# Antibody variants against a phage tail tube protein

The target is a phage tail tube protein from Enterobacterales: MSGNKHQGTATIRVNGQEYATLEGATFSPSGFEREVVKGAKVYGYREKPREATLDCKFPAGGEGSPAADEINTWTAVTIEFVADTGEVHMMTKAWSSEPASLDGGGDISAKFASATSTRVQ

The starting antibody Fv, with heavy and light chains each numbered sequentially: VH: QVQLVQSGAEVKKPGSSVKVSCKASGYTDDGYTISWVRQAPGQGLEYLGYIYMYYGRTNYNDKFKGRVTITADKSTSTAYMELSSLRSEDTAVYYCAREDNNDDDGLLDVWGQGTMVTVSS VL: DVVMTQSPLSLPVTLGQPASISCRSSQSLTPRYGVIFLYWFQQRPGQSPRRLIYKASNRDSGVPDRFSGSGSGTDFTLKISRVEAEDVGVYYCMQYLYAPETFGQGTKLEIK

Here is the predicted structure of the unmutated complex.
Amino acid sequence: MSGNKHQGTATIRVNGQEYATLEGATFSPSGFEREVVKGAKVYGYREKPREATLDCKFPAGGEGSPAADEINTWTAVTIEFVADTGEVHMMTKAWSSEPASLDGGGDISAKFASATSTRVQ
Amino acid sequence: QVQLVQSGAEVKKPGSSVKVSCKASGYTDDGYTISWVRQAPGQGLEYLGYIYMYYGRTNYNDKFKGRVTITADKSTSTAYMELSSLRSEDTAVYYCAREDNNDDDGLLDVWGQGTMVTVSS
Amino acid sequence: DVVMTQSPLSLPVTLGQPASISCRSSQSLTPRYGVIFLYWFQQRPGQSPRRLIYKASNRDSGVPDRFSGSGSGTDFTLKISRVEAEDVGVYYCMQYLYAPETFGQGTKLEIK
């Protein structure tokens, strides 16, 4: 018999519009990271800003999934990401950082970035 | 303390271009955004667009339809706003303001002194 | 674009009396999960704008506690409990939820 699949689904809101995402969405908050400076291991490192990122997939042909063309128009949107853990993260002035694409199963892969993020729950 | 210092007042003829600079000081990294806002005499505030200083990524208010170009020189911590095809209604004080990308509460919390641009025949 | 409508546009006030400025947005500025994308700015005569209130109700550092912000959804208020001479200027609300960022028309506060 089928198991309960609902616990693995995350949701995303983009400018207020809600979409379900497939399991495995990955969110990285904004911050700093070390950057290897010219010549790499010879010169050491410096701190650089790290943008927030969100990688997710939308179900193929699914009711409530955005079209790839639509995702590609998102250049300064507000994203609310609700992880399957219940955490909520906000990305303001977020953009589609790579062209959205259909995979072999027709699911739509999308990547988003923003300069800042906030955990709100 | 963080400061934004803008270039001086300019008088321009219709059809020409103006380029206003905004130099940032007091930062230890490029993890901030410079936004541009204008104010026509006796009028309210109008948002033009922004640049992420670290990545050089820009976004513009569609109202200006390719007349505004925002650039940055990271080596001097200076952002530039260029407005082309000037009209008399572009007469305004032009402000830069920053968003601290490392502080989710850091939106438009520091402003430059403003640059008066007068467009007259 | 989100339209921000302020009321009143002109606000003459007697020193020491309270003042209240309304700001209404054409769309809700409160996402489902509670962060409110509404900001208040003060512009004193001859000066650049200065942020007073962020996220609807939070005072910036150095802003006197006689200033307070409140509201949610589409209806927001800036209050000054006792107006002082230094409070003369124009007050703007701004929304940040939907690009492009938009400001209210401004409310000019004057001392009677």

All structures and outcomes here are computed rather than measured, so real binding may differ.

## The light chain beside target E80 and M90

How does heavy Y55N/N102Q with light P31T affect recognition? The original residues lie against target E51, F32 and E80, respectively. Predicted recognition looks essentially the same, so the starting design stays. Heavy N55 and light T31 add hydrogen bonds to the two glutamates, but bonds lost at target K93 and T118 may offset them.

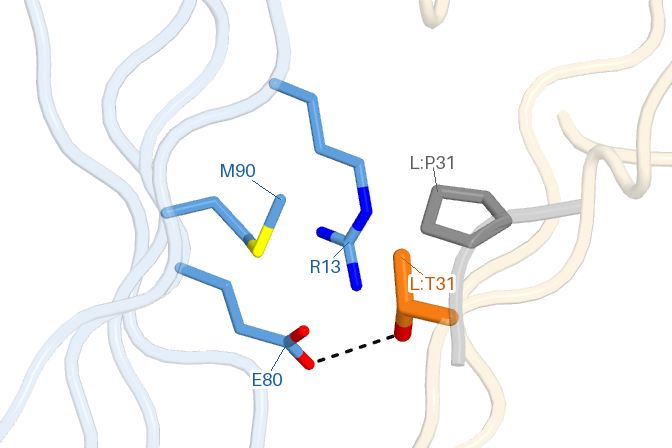
Light P31T, with the old side chain in gray, the new one in orange, and target R13, E80 and M90 in blue. Only one of the repeated predictions is pictured each time, with dashes for its possible hydrogen bonds; the text follows the consensus of the predictions, so the two can differ.

Light F37 rests on target M90 and T92. Does light F37T improve, impair or maintain binding? It is predicted to improve it, and this becomes the best design so far. The threonine only grazes target M90, while light Y33 gains contacts with target R13 and E80. Removing the bulky ring may let the loop settle more comfortably.

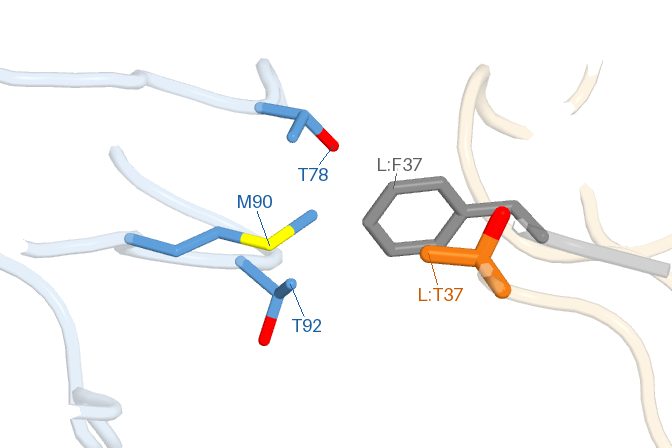
Light F37T beside target T78, M90 and T92.

Is binding stronger or weaker with heavy Y27F/Y55N and light P31G? Heavy Y27 has no lasting contact, heavy Y55 touches target E51, and light P31 touches target E80. Weaker, the model predicts. Heavy N55 bonds to target E51, but light G31 hardly reaches the surface. Glycine may loosen a loop that proline stiffens, though its effect is not isolated.

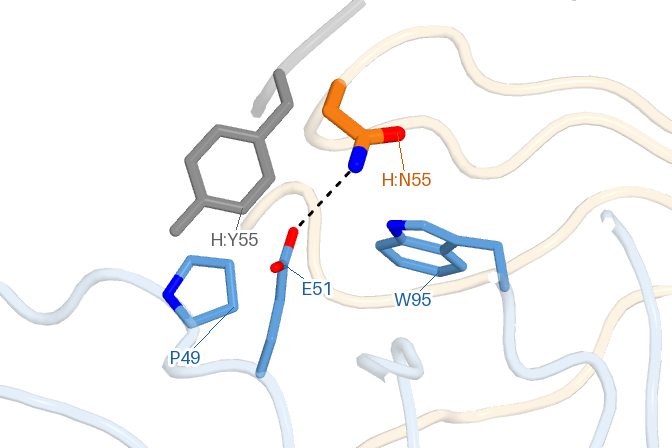
Heavy Y55N near target P49, E51 and W95.

Which way does affinity move with light P31T alone, replacing the proline against target E80? Downward, by prediction. The threonine hydrogen-bonds to that glutamate, but the antibody shifts, and both heavy R57 and light R32 lose hydrogen bonds to the target. The rearrangement seems to cost more than the new bond provides.

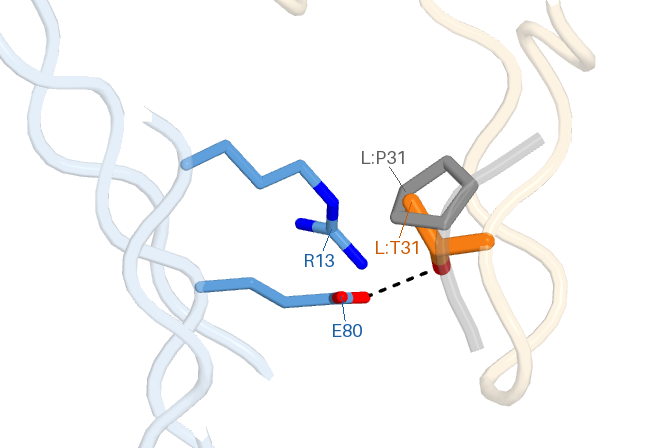
Light P31T by target R13 and E80, with the old binder laid onto the new pose.

## Light Y33 and the heavy-chain loops

How does heavy Y55F/D104N with light Y33R fare against the best design so far? The heavy residues touch target E51 and T118, while light Y33 spans target R13, E80 and V82. It fares far worse in the prediction. Both heavy positions keep their contacts, but light R33 moves to target V88 and Q121. A positive charge may be unwelcome near target R13, although the other mutations could contribute.

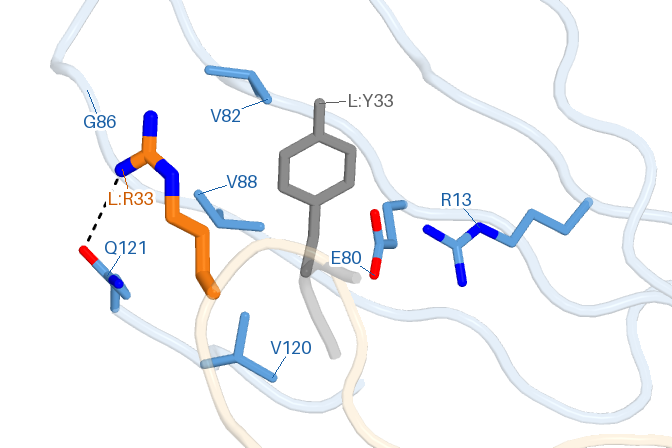
Light Y33R among target R13, E80, V82, V88 and Q121.

Does light Y33R strengthen the hold when paired with heavy G31A/N59Y? Besides the same tyrosine, this replaces a glycine grazing target P49 and an asparagine bonded to target T75. No, predicted binding weakens. Heavy A31 gains packing on target F32 and P49, but the pose shifts and heavy positions 57 and 59 both lose their bonds to target T75. Those losses, or the arginine, may be responsible.

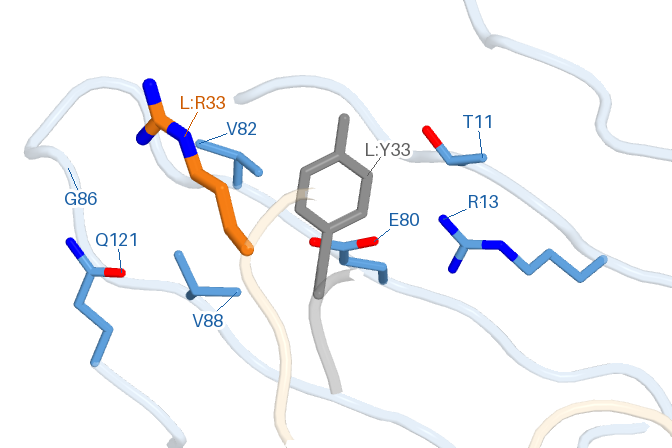
Light Y33R with target R13, E80, V82 and V88.

What happens to recognition with heavy N59S/N101S/N102S? Heavy N59 contacts target T75 and A76, heavy N101 touches target A115, and heavy N102 has no settled partner. Predicted recognition suffers badly. The bond to target T75 survives, but packing on both alanines disappears, suggesting that serine is too short to fill those spaces.

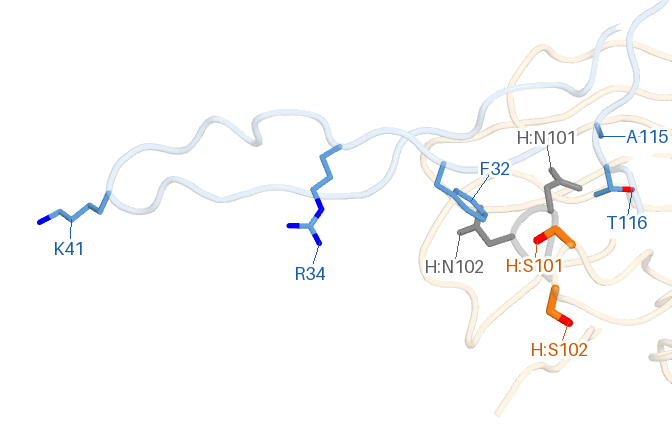
Heavy N101S/N102S with target F32, A115 and T116.

Would heavy Y52I/N102R/D104P improve, impair or maintain binding? The tyrosine lies on target W95 and A115, the asparagine is unengaged, and the aspartate touches target T118. The model expects an improvement, and all three mutations carry forward. Heavy R102 lies against target F32 and forms a salt bridge with target E47, a plausible fit for a long side chain with a positive tip. Heavy P104 keeps the contact with target T118, and although heavy I52 only skims the surface, heavy Y55 now meets target W95. No single mutation can take the credit.

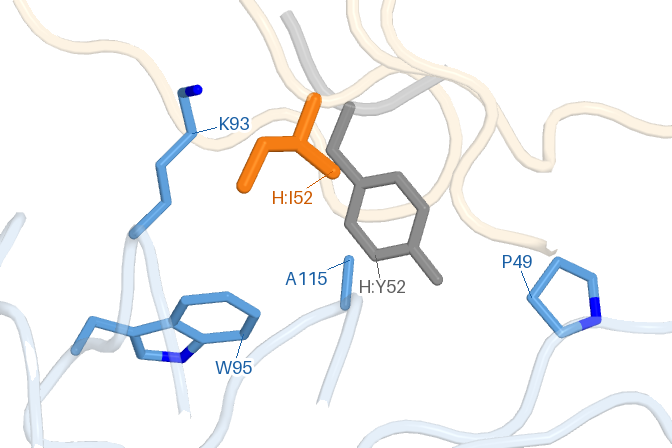
Heavy Y52I facing target P49, K93, W95 and A115.

Heavy Y54 leans on target K48 and P49. Is binding stronger or weaker with heavy Y54G? It is predicted to be weaker. Glycine makes no stable contact and nothing else compensates, so the ring's packing probably matters.

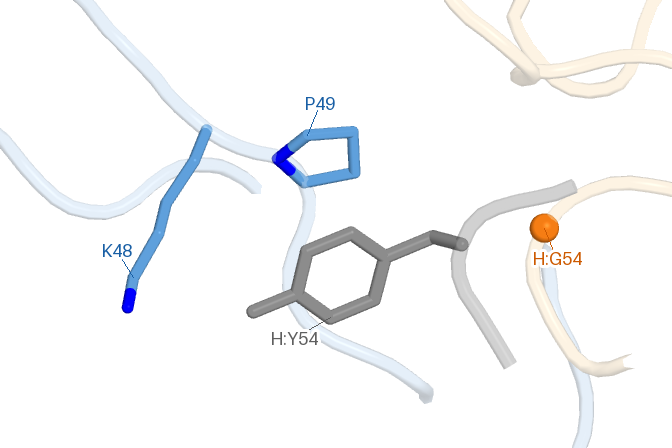
Heavy Y54G next to target K48 and P49.

## Around target R13 and K93

In which direction does light P31T shift affinity with the revised heavy chain? The proline still sits against target E80. Neither direction: predicted affinity is about unchanged, and the proline stays. Threonine again bonds to target E80, while heavy N101 loses its backbone bond to target T116. The effect of this mutation apparently depends on the rest of the antibody.

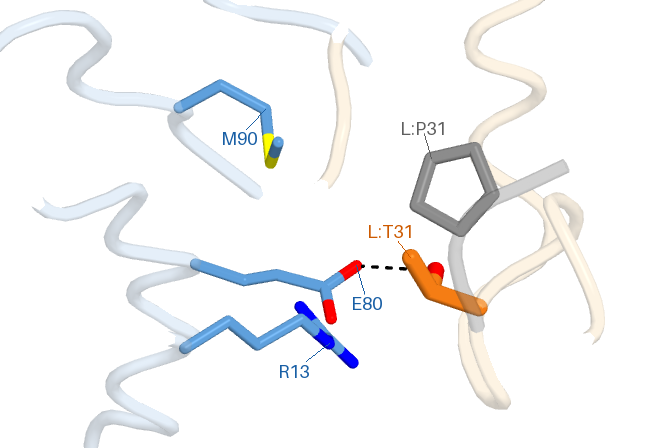
Light P31T alongside target R13, E80 and M90.

How does heavy I52A with light R32K/E101Q compare with the best design so far? Heavy I52 skims target K93, W95 and A115, light R32 contacts target R13 and E80, and light E101 forms a salt bridge with target K93. It is predicted to fare far worse. Light K32 scarcely reaches the target, light Q101 offers only a neutral hydrogen bond, and heavy Y55 loses contacts with target E51 and W95. The missing charge pair is a likely contributor among several.

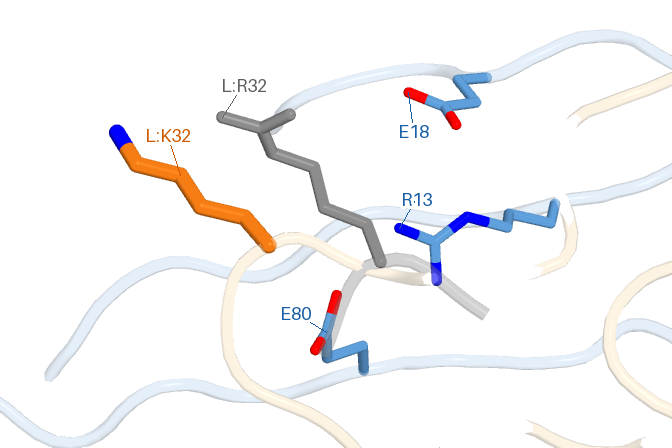
Light R32K near target R13, E18 and E80.

Does heavy G31L with light Y33F/Y96F tighten the grip? The glycine grazes target F32 and P49, light Y33 covers target R13, E80 and V82, and light Y96 touches target T92 and bonds to target K93. No, modelled binding stays roughly level, and the variant is set aside. Heavy L31 makes fuller contact and light F33 stays on target V82, but light F96 loses the tyrosine's contacts. Gains and losses may cancel.

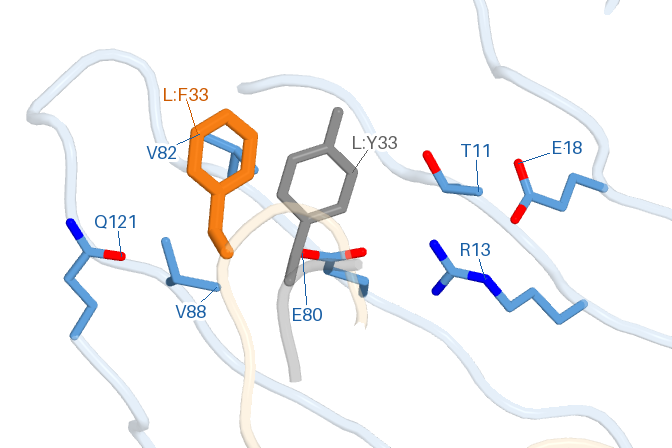
Light Y33F among target R13, E80, V82 and V88.

What does light P31T/Y96S/Y98D do to recognition? The proline touches target E80, light Y96 contacts target T92 and K93, and light Y98 rests on target N15. Predicted recognition improves, making this the best design so far. Light T31 bonds to target E80 and light D98 to the backbone of target G16, while light S96 makes little contact. Heavy Y50 and N59 gain bonds to target T75, and light R32 no longer crowds the like-charged target R13. Smaller side chains may allow this fit, but the gain belongs to the combination.

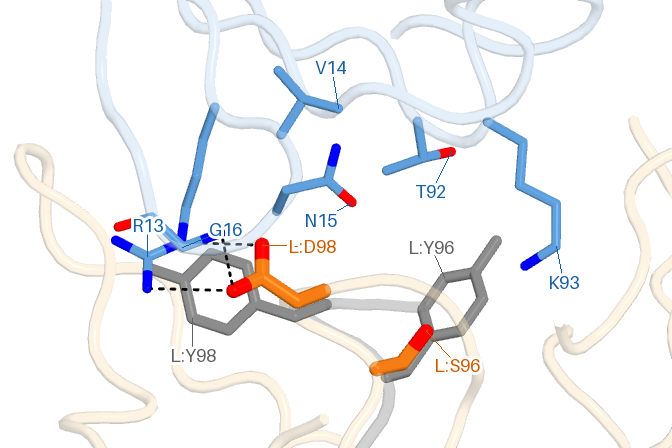
Light Y96S/Y98D with target N15, G16, T92 and K93.

## Along the target's C-terminal stretch

Should heavy Y54F/N101T with light V35H improve, impair or maintain binding? Heavy Y54 touches target P49, heavy N101 contacts target A115 and T116, and light V35 sits on target M90 and V120. The prediction is a severe impairment. Packing persists at all three positions, but the backbone bond to target T116 goes, as does light Y33's bond to target Q121. Histidine may also be too large or polar for this greasy patch.

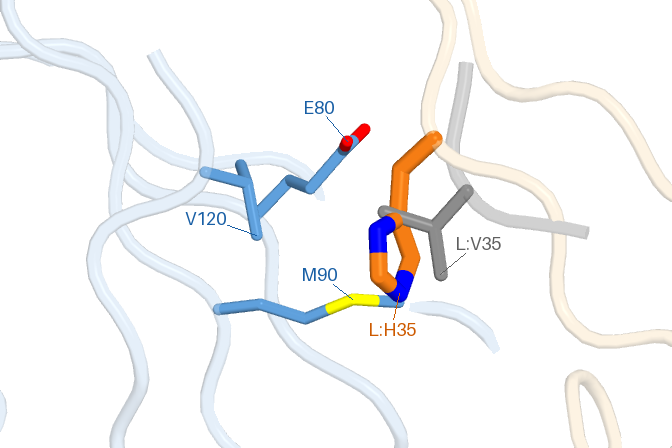
Light V35H against target E80, M90 and V120.

Is binding stronger or weaker with heavy D29I/N101D and light Y33G? Heavy D29 lies near the like-charged target E47, heavy N101 contacts target A115 and T116, and light Y33 covers target E80, V82 and V88. Weaker, according to the model. The like-charge pairing disappears and heavy D101 keeps the asparagine's contacts, but light G33 offers only backbone bonds. The missing ring is a plausible cause.

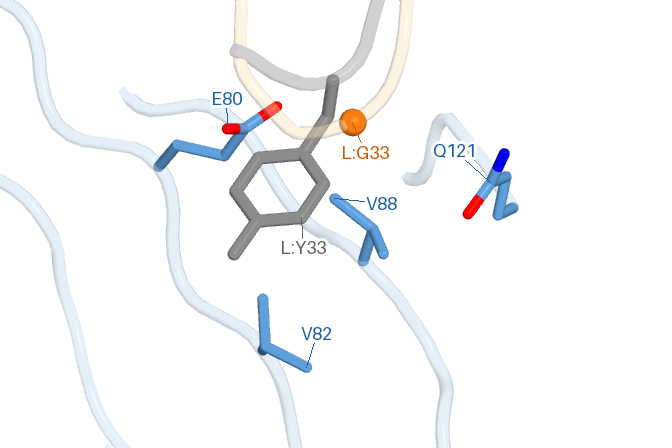
Light Y33G beside target E80, V82, V88 and Q121.

## The whole interface

The overall best design combines heavy Y52I/N102R/D104P with light P31T/F37T/Y96S/Y98D, and is predicted to bind far better than the start: VH: QVQLVQSGAEVKKPGSSVKVSCKASGYTDDGYTISWVRQAPGQGLEYLGYIIMYYGRTNYNDKFKGRVTITADKSTSTAYMELSSLRSEDTAVYYCAREDNRDPDGLLDVWGQGTMVTVSS VL: DVVMTQSPLSLPVTLGQPASISCRSSQSLTTRYGVITLYWFQQRPGQSPRRLIYKASNRDSGVPDRFSGSGSGTDFTLKISRVEAEDVGVYYCMQSLDAPETFGQGTKLEIK

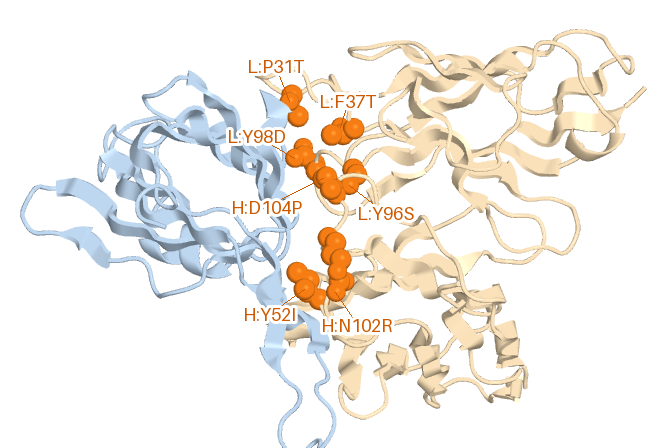
The final complex, with the target in pale blue, the binder in pale orange, and side chains that differ from the start as orange spheres.

The predictions favor matching the target's charges: glutamates at heavy 99 and light 101 for target K93, and arginines at heavy 102 and light 32 for target E47 and E18. They also favor aromatic rings at heavy 54 over target P49, heavy 55 by target E51 and W95, and light 33 over target V82 and V88. A compact hydrophobic residue at light 35 appears to suit target M90 and V120, while asparagines at heavy 59 and 101 combine packing with hydrogen bonds.

Elsewhere, less bulk is favored. Threonine outranks phenylalanine at light 37, and small polar residues at light 31, 96 and 98 do well together, although light P31T alone brings no predicted gain.

The clearest thing to avoid is stripping the ring from heavy 54. The predictions also caution against arginine or glycine at light 33, histidine at light 35, serines at heavy 59 and 101, and neutralizing light E101, though each of these appears only alongside other mutations.